The starting design was an 80-residue minibinder with two helices joined by a loop, set against a bacterial DUF6398 domain-containing protein.

Target sequence: MKPTFRGERVPAAMQDRYDEIIALTDAFCAQHLTEEYRDLCRRLVATLCRKRPSPLVTGPARSWACGVAYAIGRVNFLFDKSQKPHMRADALCQHFGLSAQTGSARSGAILKLLKIGQLDPRWSLPSQLDRNPLVWLIEINGMIVDARHIPRNLQEEAFRLGVIPFVPGEER

Starting binder: MSEKEIKDKIDEWLLELAIATLKDAIEMLEYMIKYYEDNFSEFAEDVKEDKKALKEFEKLLKKYKKLLKEVEERLRRHRQ

Predicted structure:
């Protein structure tokens, strides 16, 4: 049986707004980026919908969609020419009809509100998490070790405790 | 193999894993610091966040280099 994936869960009052904004980020990611980016954008929009109060209740949907895509791009080095995919920040904002300055400001507001830093594992592409040893560090007996190399039962406990983003070798 | 020999091997394994872990983390931090130094954003809000990230990574790099030296010394003593 194929698992049912309905996207992120949001408060009922925010469902229409969530759908409106993700329609824009979905279209953008389908045209220019990847499904990993799409899923992170959806998660970020849902997270913003859950804020009390939600910043998403006012303002143009395209402005928020731009800010969300820009923020996920910054965390994942989208604007670095060496990345695949790669896209210039001004081209990203142009997709949404905004200046790069406006997109950068909206992105900055989102990152500040949610206290998201560079390489935040909650907002890193799953494919990039495999290449980032910093998200896998755990402490055992006073020593810092890479959780990807400890026994599976300890990895499962680390995941239950929230110290690693997923159990290595699991889907996604 | 005795219980003592098993414990000694586990201890050595943990020390070796910690050293490899710290070396990988240091390499990643050095890459990140160089990325920020070479790819300064042209937008004021981005620059503010870039400087914050750079400062955090430099702090971690110093910490992990110190820890690496400590774990390397512990492994040397363990093998004596």
């Amino acid at each position: 049986m194929k698992p049912t994936f309905r996207g992120e869960r949001v408060p009922a009052a925010m469902q229409d707004r969530y759908d409106e904004i993700i329609a824009l980020t979905d279209a953008f990611c389908a045209q220019h980026l990847t499904e990993e980016y799409r899923d992170l954008c959806r998660r970020l929009v849902a997270t913003l919908c859950r804020k009390r109060p939600s910043p998403l209740v006012t303002g143009p949907a395209r402005s928020w969609a731009c800010g969300v895509a820009y923020a996920i791009g910054r965390v994942n080095f989208l604007f670095d020419k060496s990345q695949k995919p790669h896209m210039r920040a001004d081209a990203l904002c142009q997709h949404f009809g905004l200046s790069a300055q406006t997109g950068s400001a909206r992105s900055g507001a989102i990152l500040k509100l949610l206290k998201i830093g560079q390489l935040d594992p909650r907002w890193s592409l799953p494919s990039q998490l495999d290449r980032n040893p910093l998200v896998w560090l755990i402490e055992i007996n006073g020593m810092i070790v890479d959780a990807r190399h400890i026994p599976r039962n300890l990895q499962e406990e680390a995941f239950r405790l929230g110290v690693i983003p997923f159990v290595p070798g699991e889907e996604r | 193999m005795s219980e003592k020999e098993i414990k000694d091997k586990i201890d050595e394994w943990l020390l070796e894993l910690a050293i490899a872990t710290l070396k990988d983390a240091i390499e990643m931090l050095e890459y990140m610091i160089k990325y920020y130094e070479d790819n300064f954003s042209e937008f004021a809000e981005d620059v503010k966040e870039d400087k914050k990230a750079l400062k955090e990574f430099e702090k971690l790099l110093k910490k992990y280099k110190k820890l690496l030296k400590e774990v390397e010394e512990r492994l040397r003593r363990h093998r004596q």

The binder's first helix laid Leu14, Leu15, Leu17, Ala18 and Thr21 along the target's strand region around Met143, Ile144 and Val145. Farther along, it placed Met28 by the target's Pro133 and Leu134, and Met32 and Tyr35 by the target's Phe77. Phe43 in the binder's loop rested on a target helix, while Asp46 and Asp50 in its second helix met the target's Tyr70, Ser104 and Arg74.

All structures and outcomes here were computed from models of the interface, and none was measured. Each mutant was compared with its parent, the best design up to that point.

The binder bearing Y35K was predicted to perform like its parent. On the first helix, Tyr35 had packed against the target's Phe77 and Asp80. Lysine kept that packing, formed a salt bridge with Asp80 and hydrogen-bonded to the target's Ser82. Exposed polar contacts must compete with water, which may explain why they brought no net gain. The parent was retained.

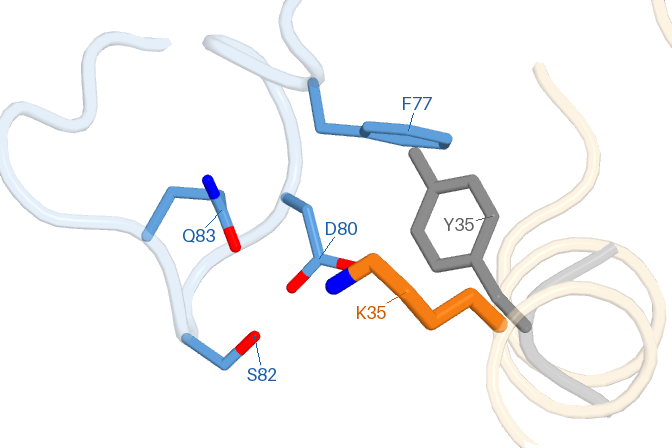
Y35K beside the target's Phe77, Asp80 and Ser82, with the old side chain gray, the new one orange and target residues blue. Here and below, any dashes link polar atoms that lie close in one sampled model; some don't hold up in repeat predictions, and the text doesn't count them.

The predicted consequence of M28F was stronger binding. Met28, in the first helix, had lain against the target's Asn132, Pro133 and Leu134. Phenylalanine held these and also reached the target's Leu119, while the binder's Ala53 and Phe57 picked up the target's Gln118 and Leu119, respectively. A broad, rigid ring probably filled this largely nonpolar site better than a flexible chain. This mutant became the parent.

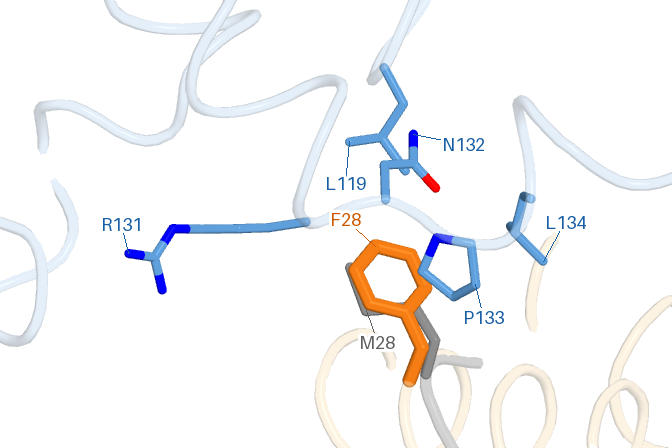
M28F with the target's Leu119, Asn132, Pro133 and Leu134.

Combining A18F and D24F greatly impaired predicted binding. Both sit in the first helix. Phe18 added the target's Ile144 to alanine's contact with Met143, and Phe24 stayed on the target's Pro133 while removing a negative charge near its Asp146. However, the binder's Leu15 lost the target's Met143, and Leu17 lost the target's His149. A bulky ring at 18 may have pushed the helix off the strand, though neither substitution was tested alone. Both were dropped.

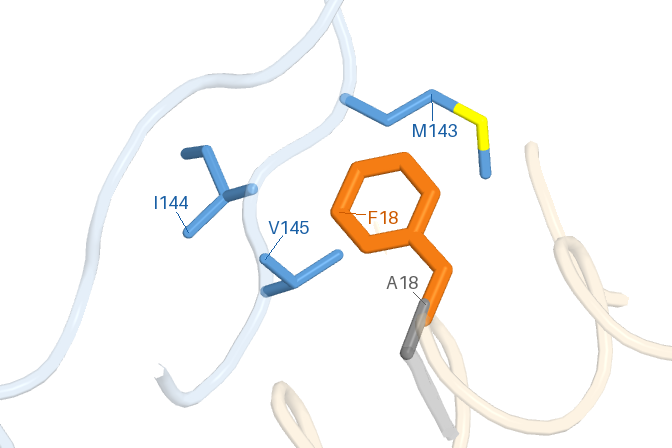
A18F with the target's Met143, Ile144 and Val145.

When introduced together, Y31K and E45D had little effect on predicted binding. Tyr31, on the first helix, had only grazed the target's Asp80, and lysine found no lasting partner. On the second helix, Glu45 had brushed the target's Ser104 and Gly108, whereas the shorter aspartate settled against its Ala105. Both positions seemed peripheral, and the parent stood.

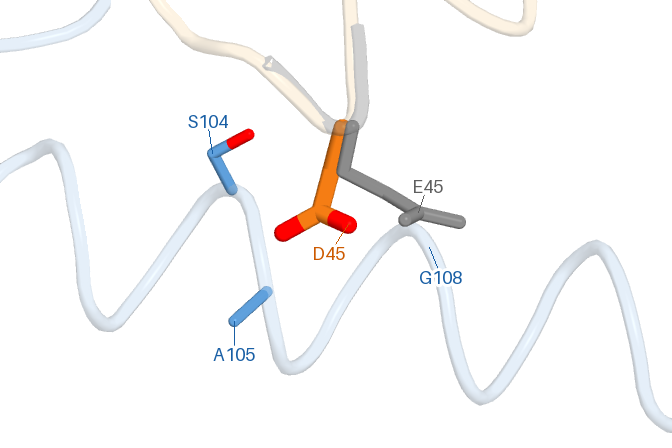
E45D with the target's Ser104, Ala105 and Gly108.

The F43R mutant roughly matched its parent in the predictions. The loop's Phe43 had covered the target's Ala100, Gln101 and Ser104, but arginine kept only Ala100. The binder's Asp24 also slipped off the target's Pro133. Losing this packing cost little, suggesting that the loop did not depend on an aromatic ring. The substitution was not kept.

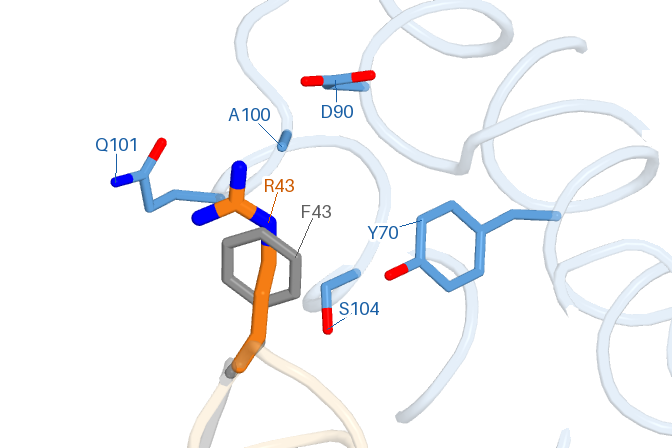
F43R with the target's Ala100, Gln101 and Ser104.

The pair A18S and E49K preserved predicted binding. Serine, still small, kept alanine's packing on the target's Met143 and added a hydrogen bond to the backbone of its Ile144. In the second helix, Glu49 had hardly reached the target's Arg74, while lysine leaned on the target's Leu111. Elsewhere, the binder's Leu22 gained the target's Ile144, and Ala53 lost the target's Gln118. These shifts may have been minor or may have cancelled, and neither substitution was adopted.

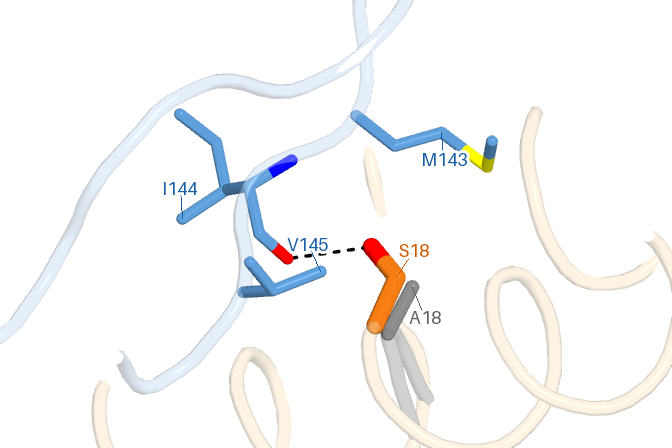
A18S with the target's Met143, Ile144 and Val145.

R74N did not appreciably move predicted binding. This was the binder's own Arg74, late in the second helix, which had packed against the target's Met143. The shorter asparagine made no persistent contact, so that packing was apparently dispensable. The parent was unchanged.

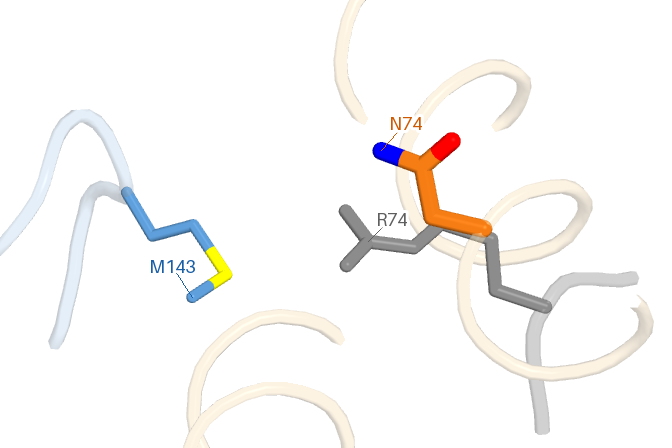
The binder's R74N substitution near the target's Met143.

Introduced as a pair, L14Y and Y64R sharply weakened predicted binding. Leu14, in the first helix, had packed on the target's Ile140 and Met143, and tyrosine kept only Met143. Tyr64, in the second helix, had rested on the target's Leu137, which arginine scarcely touched. The binder's Ala18 lost the target's Met143, and Thr21 gained the target's Leu137 but lost both Ile144 and its hydrogen bond to the Asp146 backbone. Added bulk, added charge or both probably unsettled this hydrophobic patch. The pair was discarded.

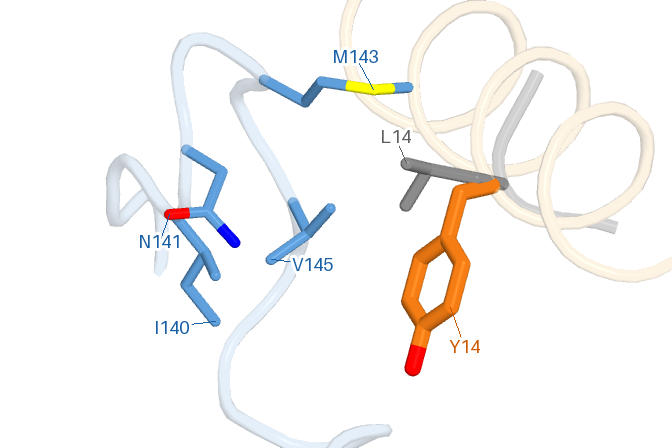
L14Y with the target's Ile140, Asn141, Met143 and Val145.

The binder carrying L17F and F43M was predicted to fall far short of its parent. In the first helix, Phe17 kept leucine's contacts with the target's Val145 and His149 and added Asp146, while Met43 in the loop held the target's Ala100 and Ser104 but lost Gln101. The binder's Leu14 and Ala18 both left the target's Met143, and Thr21 traded the target's Val145 for Leu137. Since position 43 had tolerated arginine, crowding by Phe17 was the likelier cause, although it was never isolated. Neither was kept.

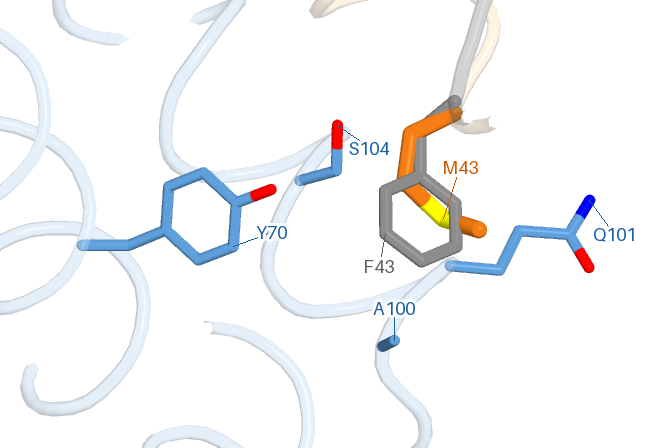
F43M with the target's Ala100, Gln101 and Ser104.

Together, L15I and M32R strengthened predicted binding. Both lie in the first helix. Isoleucine packed on the target's Met143 as leucine had. Arginine retained methionine's contact with the target's Phe77 and added a salt bridge to its Asp80, pairing a long nonpolar stem with a charged tip. Meanwhile, the binder's Lys48 came near the target's like-charged Lys112, and Tyr36 stopped packing on the target's Gln118. The salt bridge was a plausible source of the gain, but the substitutions were only tested together. Both passed into the new parent.

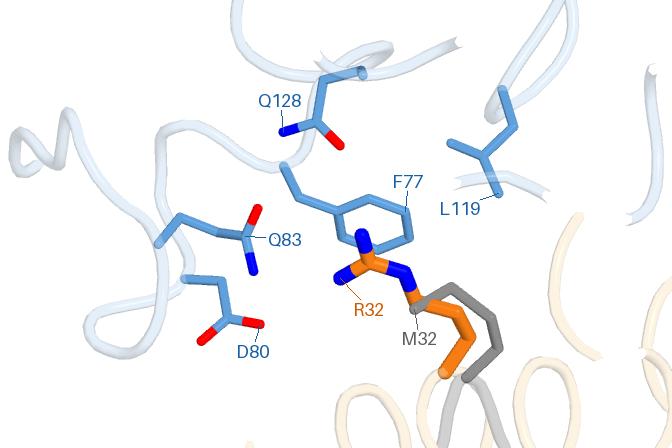
M32R with the target's Phe77, Asp80, Gln83 and Leu119.

Y36F with D46E left predicted binding about where it was. On the first helix, removing the Tyr36 hydroxyl exchanged a hydrogen bond to the target's Gln118 for packing, while the ring stayed on the target's Phe77. On the second, glutamate reproduced aspartate's hydrogen bonds to the target's Tyr70 and Ser104 and its salt bridge with the target's Arg74. The binder's Asp24 also gained a salt bridge to the target's Arg148, without evident benefit. The parent remained.

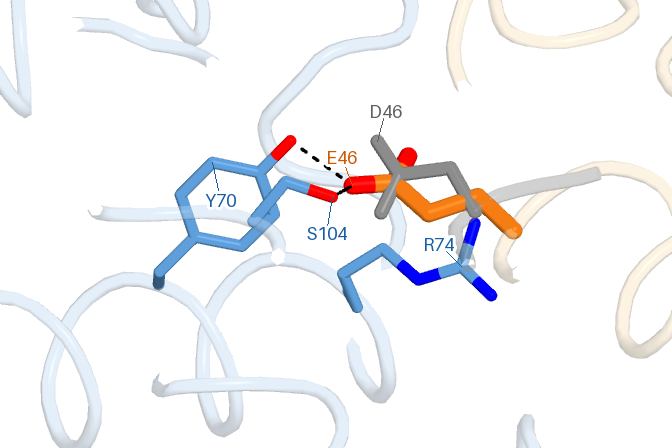
D46E, made alongside Y36F, with the target's Tyr70, Arg74 and Ser104.

On its own, D46E had essentially no effect on predicted binding. The longer acid again engaged the target's Tyr70, Arg74 and Ser104, so this polar site seemed to accept a carboxylate at either length. The binder's Lys48 moved away from the target's Lys112, with no clear reward. Asp46 was retained.

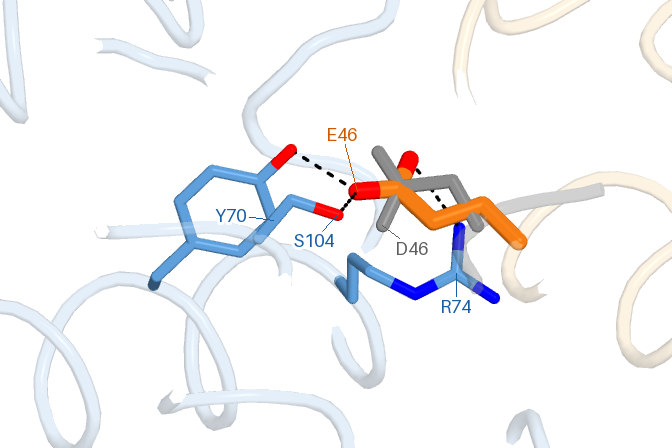
D46E with the target's Tyr70, Arg74 and Ser104.

The A18G mutant was predicted to do about as well as its parent. Without alanine's methyl group, the position only skimmed the target's Met143, Ile144 and Val145, while the binder's Val71 came to pack on Met143. As with serine, the result suggested that staying small mattered more here than any particular contact. Alanine stayed.

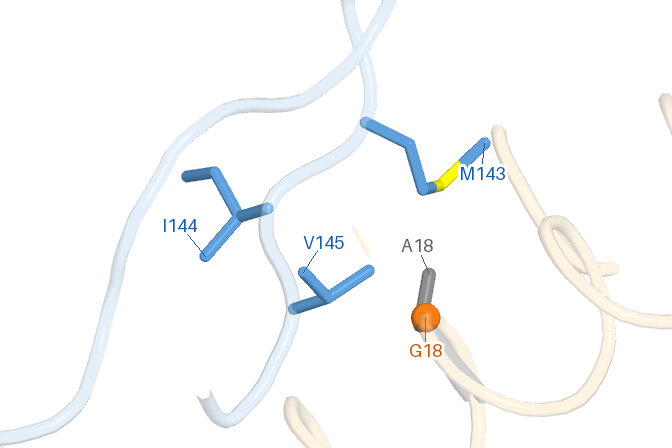
A18G with the target's Met143, Ile144 and Val145.

The consequence of F28L was weaker predicted binding. Leucine kept the target's Asn132, Pro133 and Leu134 but lost its Leu119, and renewed packing of the binder's Tyr36 on the target's Gln118 did not make up the difference. Methionine had also missed Leu119, which supported the inference that the ring's reach was what counted. Phe28 was kept.

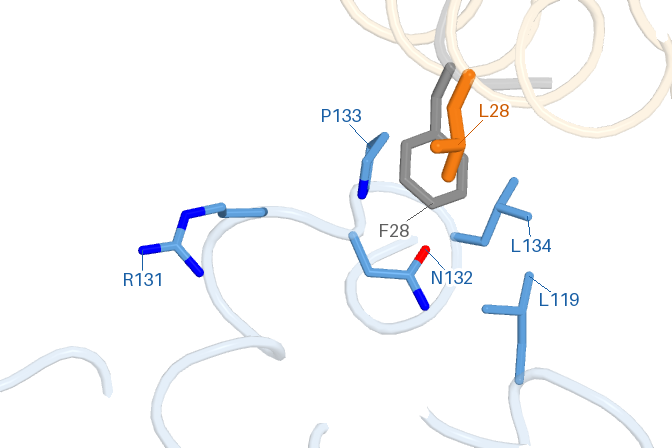
F28L with the target's Leu119, Asn132, Pro133 and Leu134.

E45D alone made little difference to predicted binding. As before, aspartate exchanged glutamate's glancing contact with the target's Ser104 and Gly108 for packing on its Ala105. The charge was the same and the position apparently marginal. The substitution was not adopted.

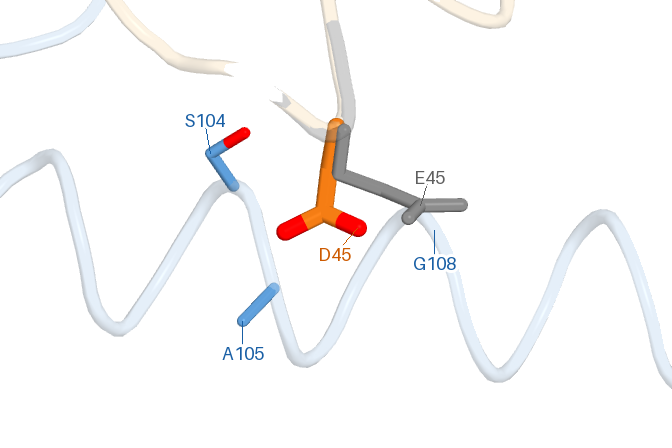
E45D with the target's Ser104, Ala105 and Gly108.

When combined, A18G and A53S left predicted binding much the same. Gly18 again made only faint contact with the target's strand, and the binder's Val71 again met the target's Met143. In the second helix, serine packed on the target's Gln118 as alanine had, so a small polar group seemed acceptable there. The parent was retained.

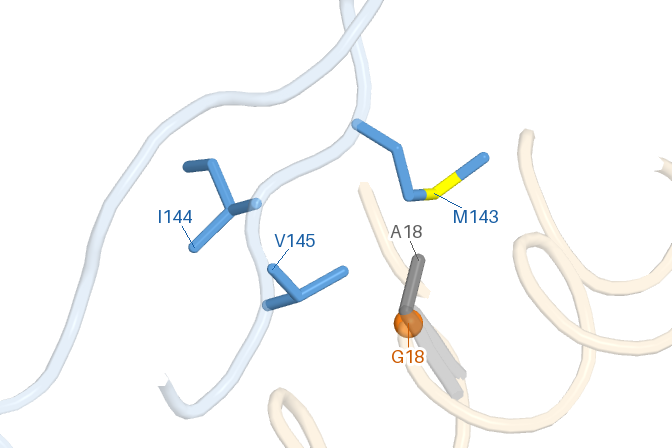
A18G, made alongside A53S, with the target's Met143, Ile144 and Val145.

The best design overall carried L15I, M28F and M32R. It was predicted to bind better than the starting design, and its interface was modelled with confidence.

Final binder: MSEKEIKDKIDEWLIELAIATLKDAIEFLEYRIKYYEDNFSEFAEDVKEDKKALKEFEKLLKKYKKLLKEVEERLRRHRQ

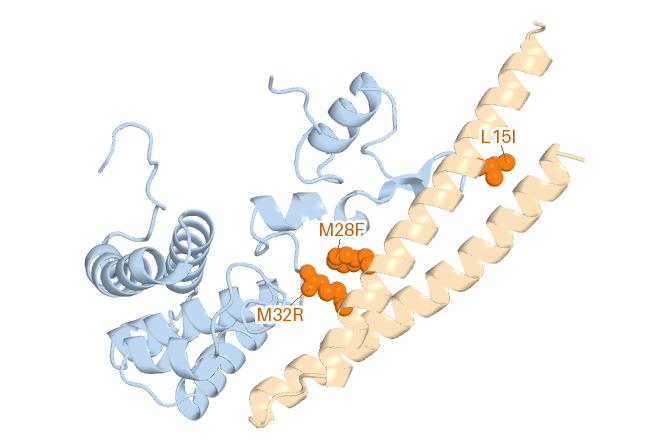
The final complex, with the target pale blue, the binder pale orange and side chains that differ from the start shown as orange spheres.

For this target, the predictions favored an aromatic ring at binder position 28, spanning the target's Leu119, Pro133 and Leu134, over methionine or leucine. They also favored Arg32, lying on the target's Phe77 and pairing with its Asp80, at least in company with Ile15. Along the target's Ile140 to Asp146 stretch, the preferred arrangement was aliphatic residues at binder positions 14, 15 and 17, a small residue at 18, and Thr21 hydrogen-bonded to the target backbone, with Tyr64 on the target's Leu137 nearby. Either acid at binder position 46 suited the target's Tyr70, Arg74 and Ser104, while binder positions 35, 43, 45 and 74 tolerated the changes tried.

The main thing to avoid appeared to be bulk against the target's strand. Every mutant with an aromatic ring at binder position 14, 17 or 18 was predicted to be far worse, although each also carried a second substitution. Extra contacts were no guarantee of better predicted binding, especially when neighboring residues lost their hold on the target's Met143.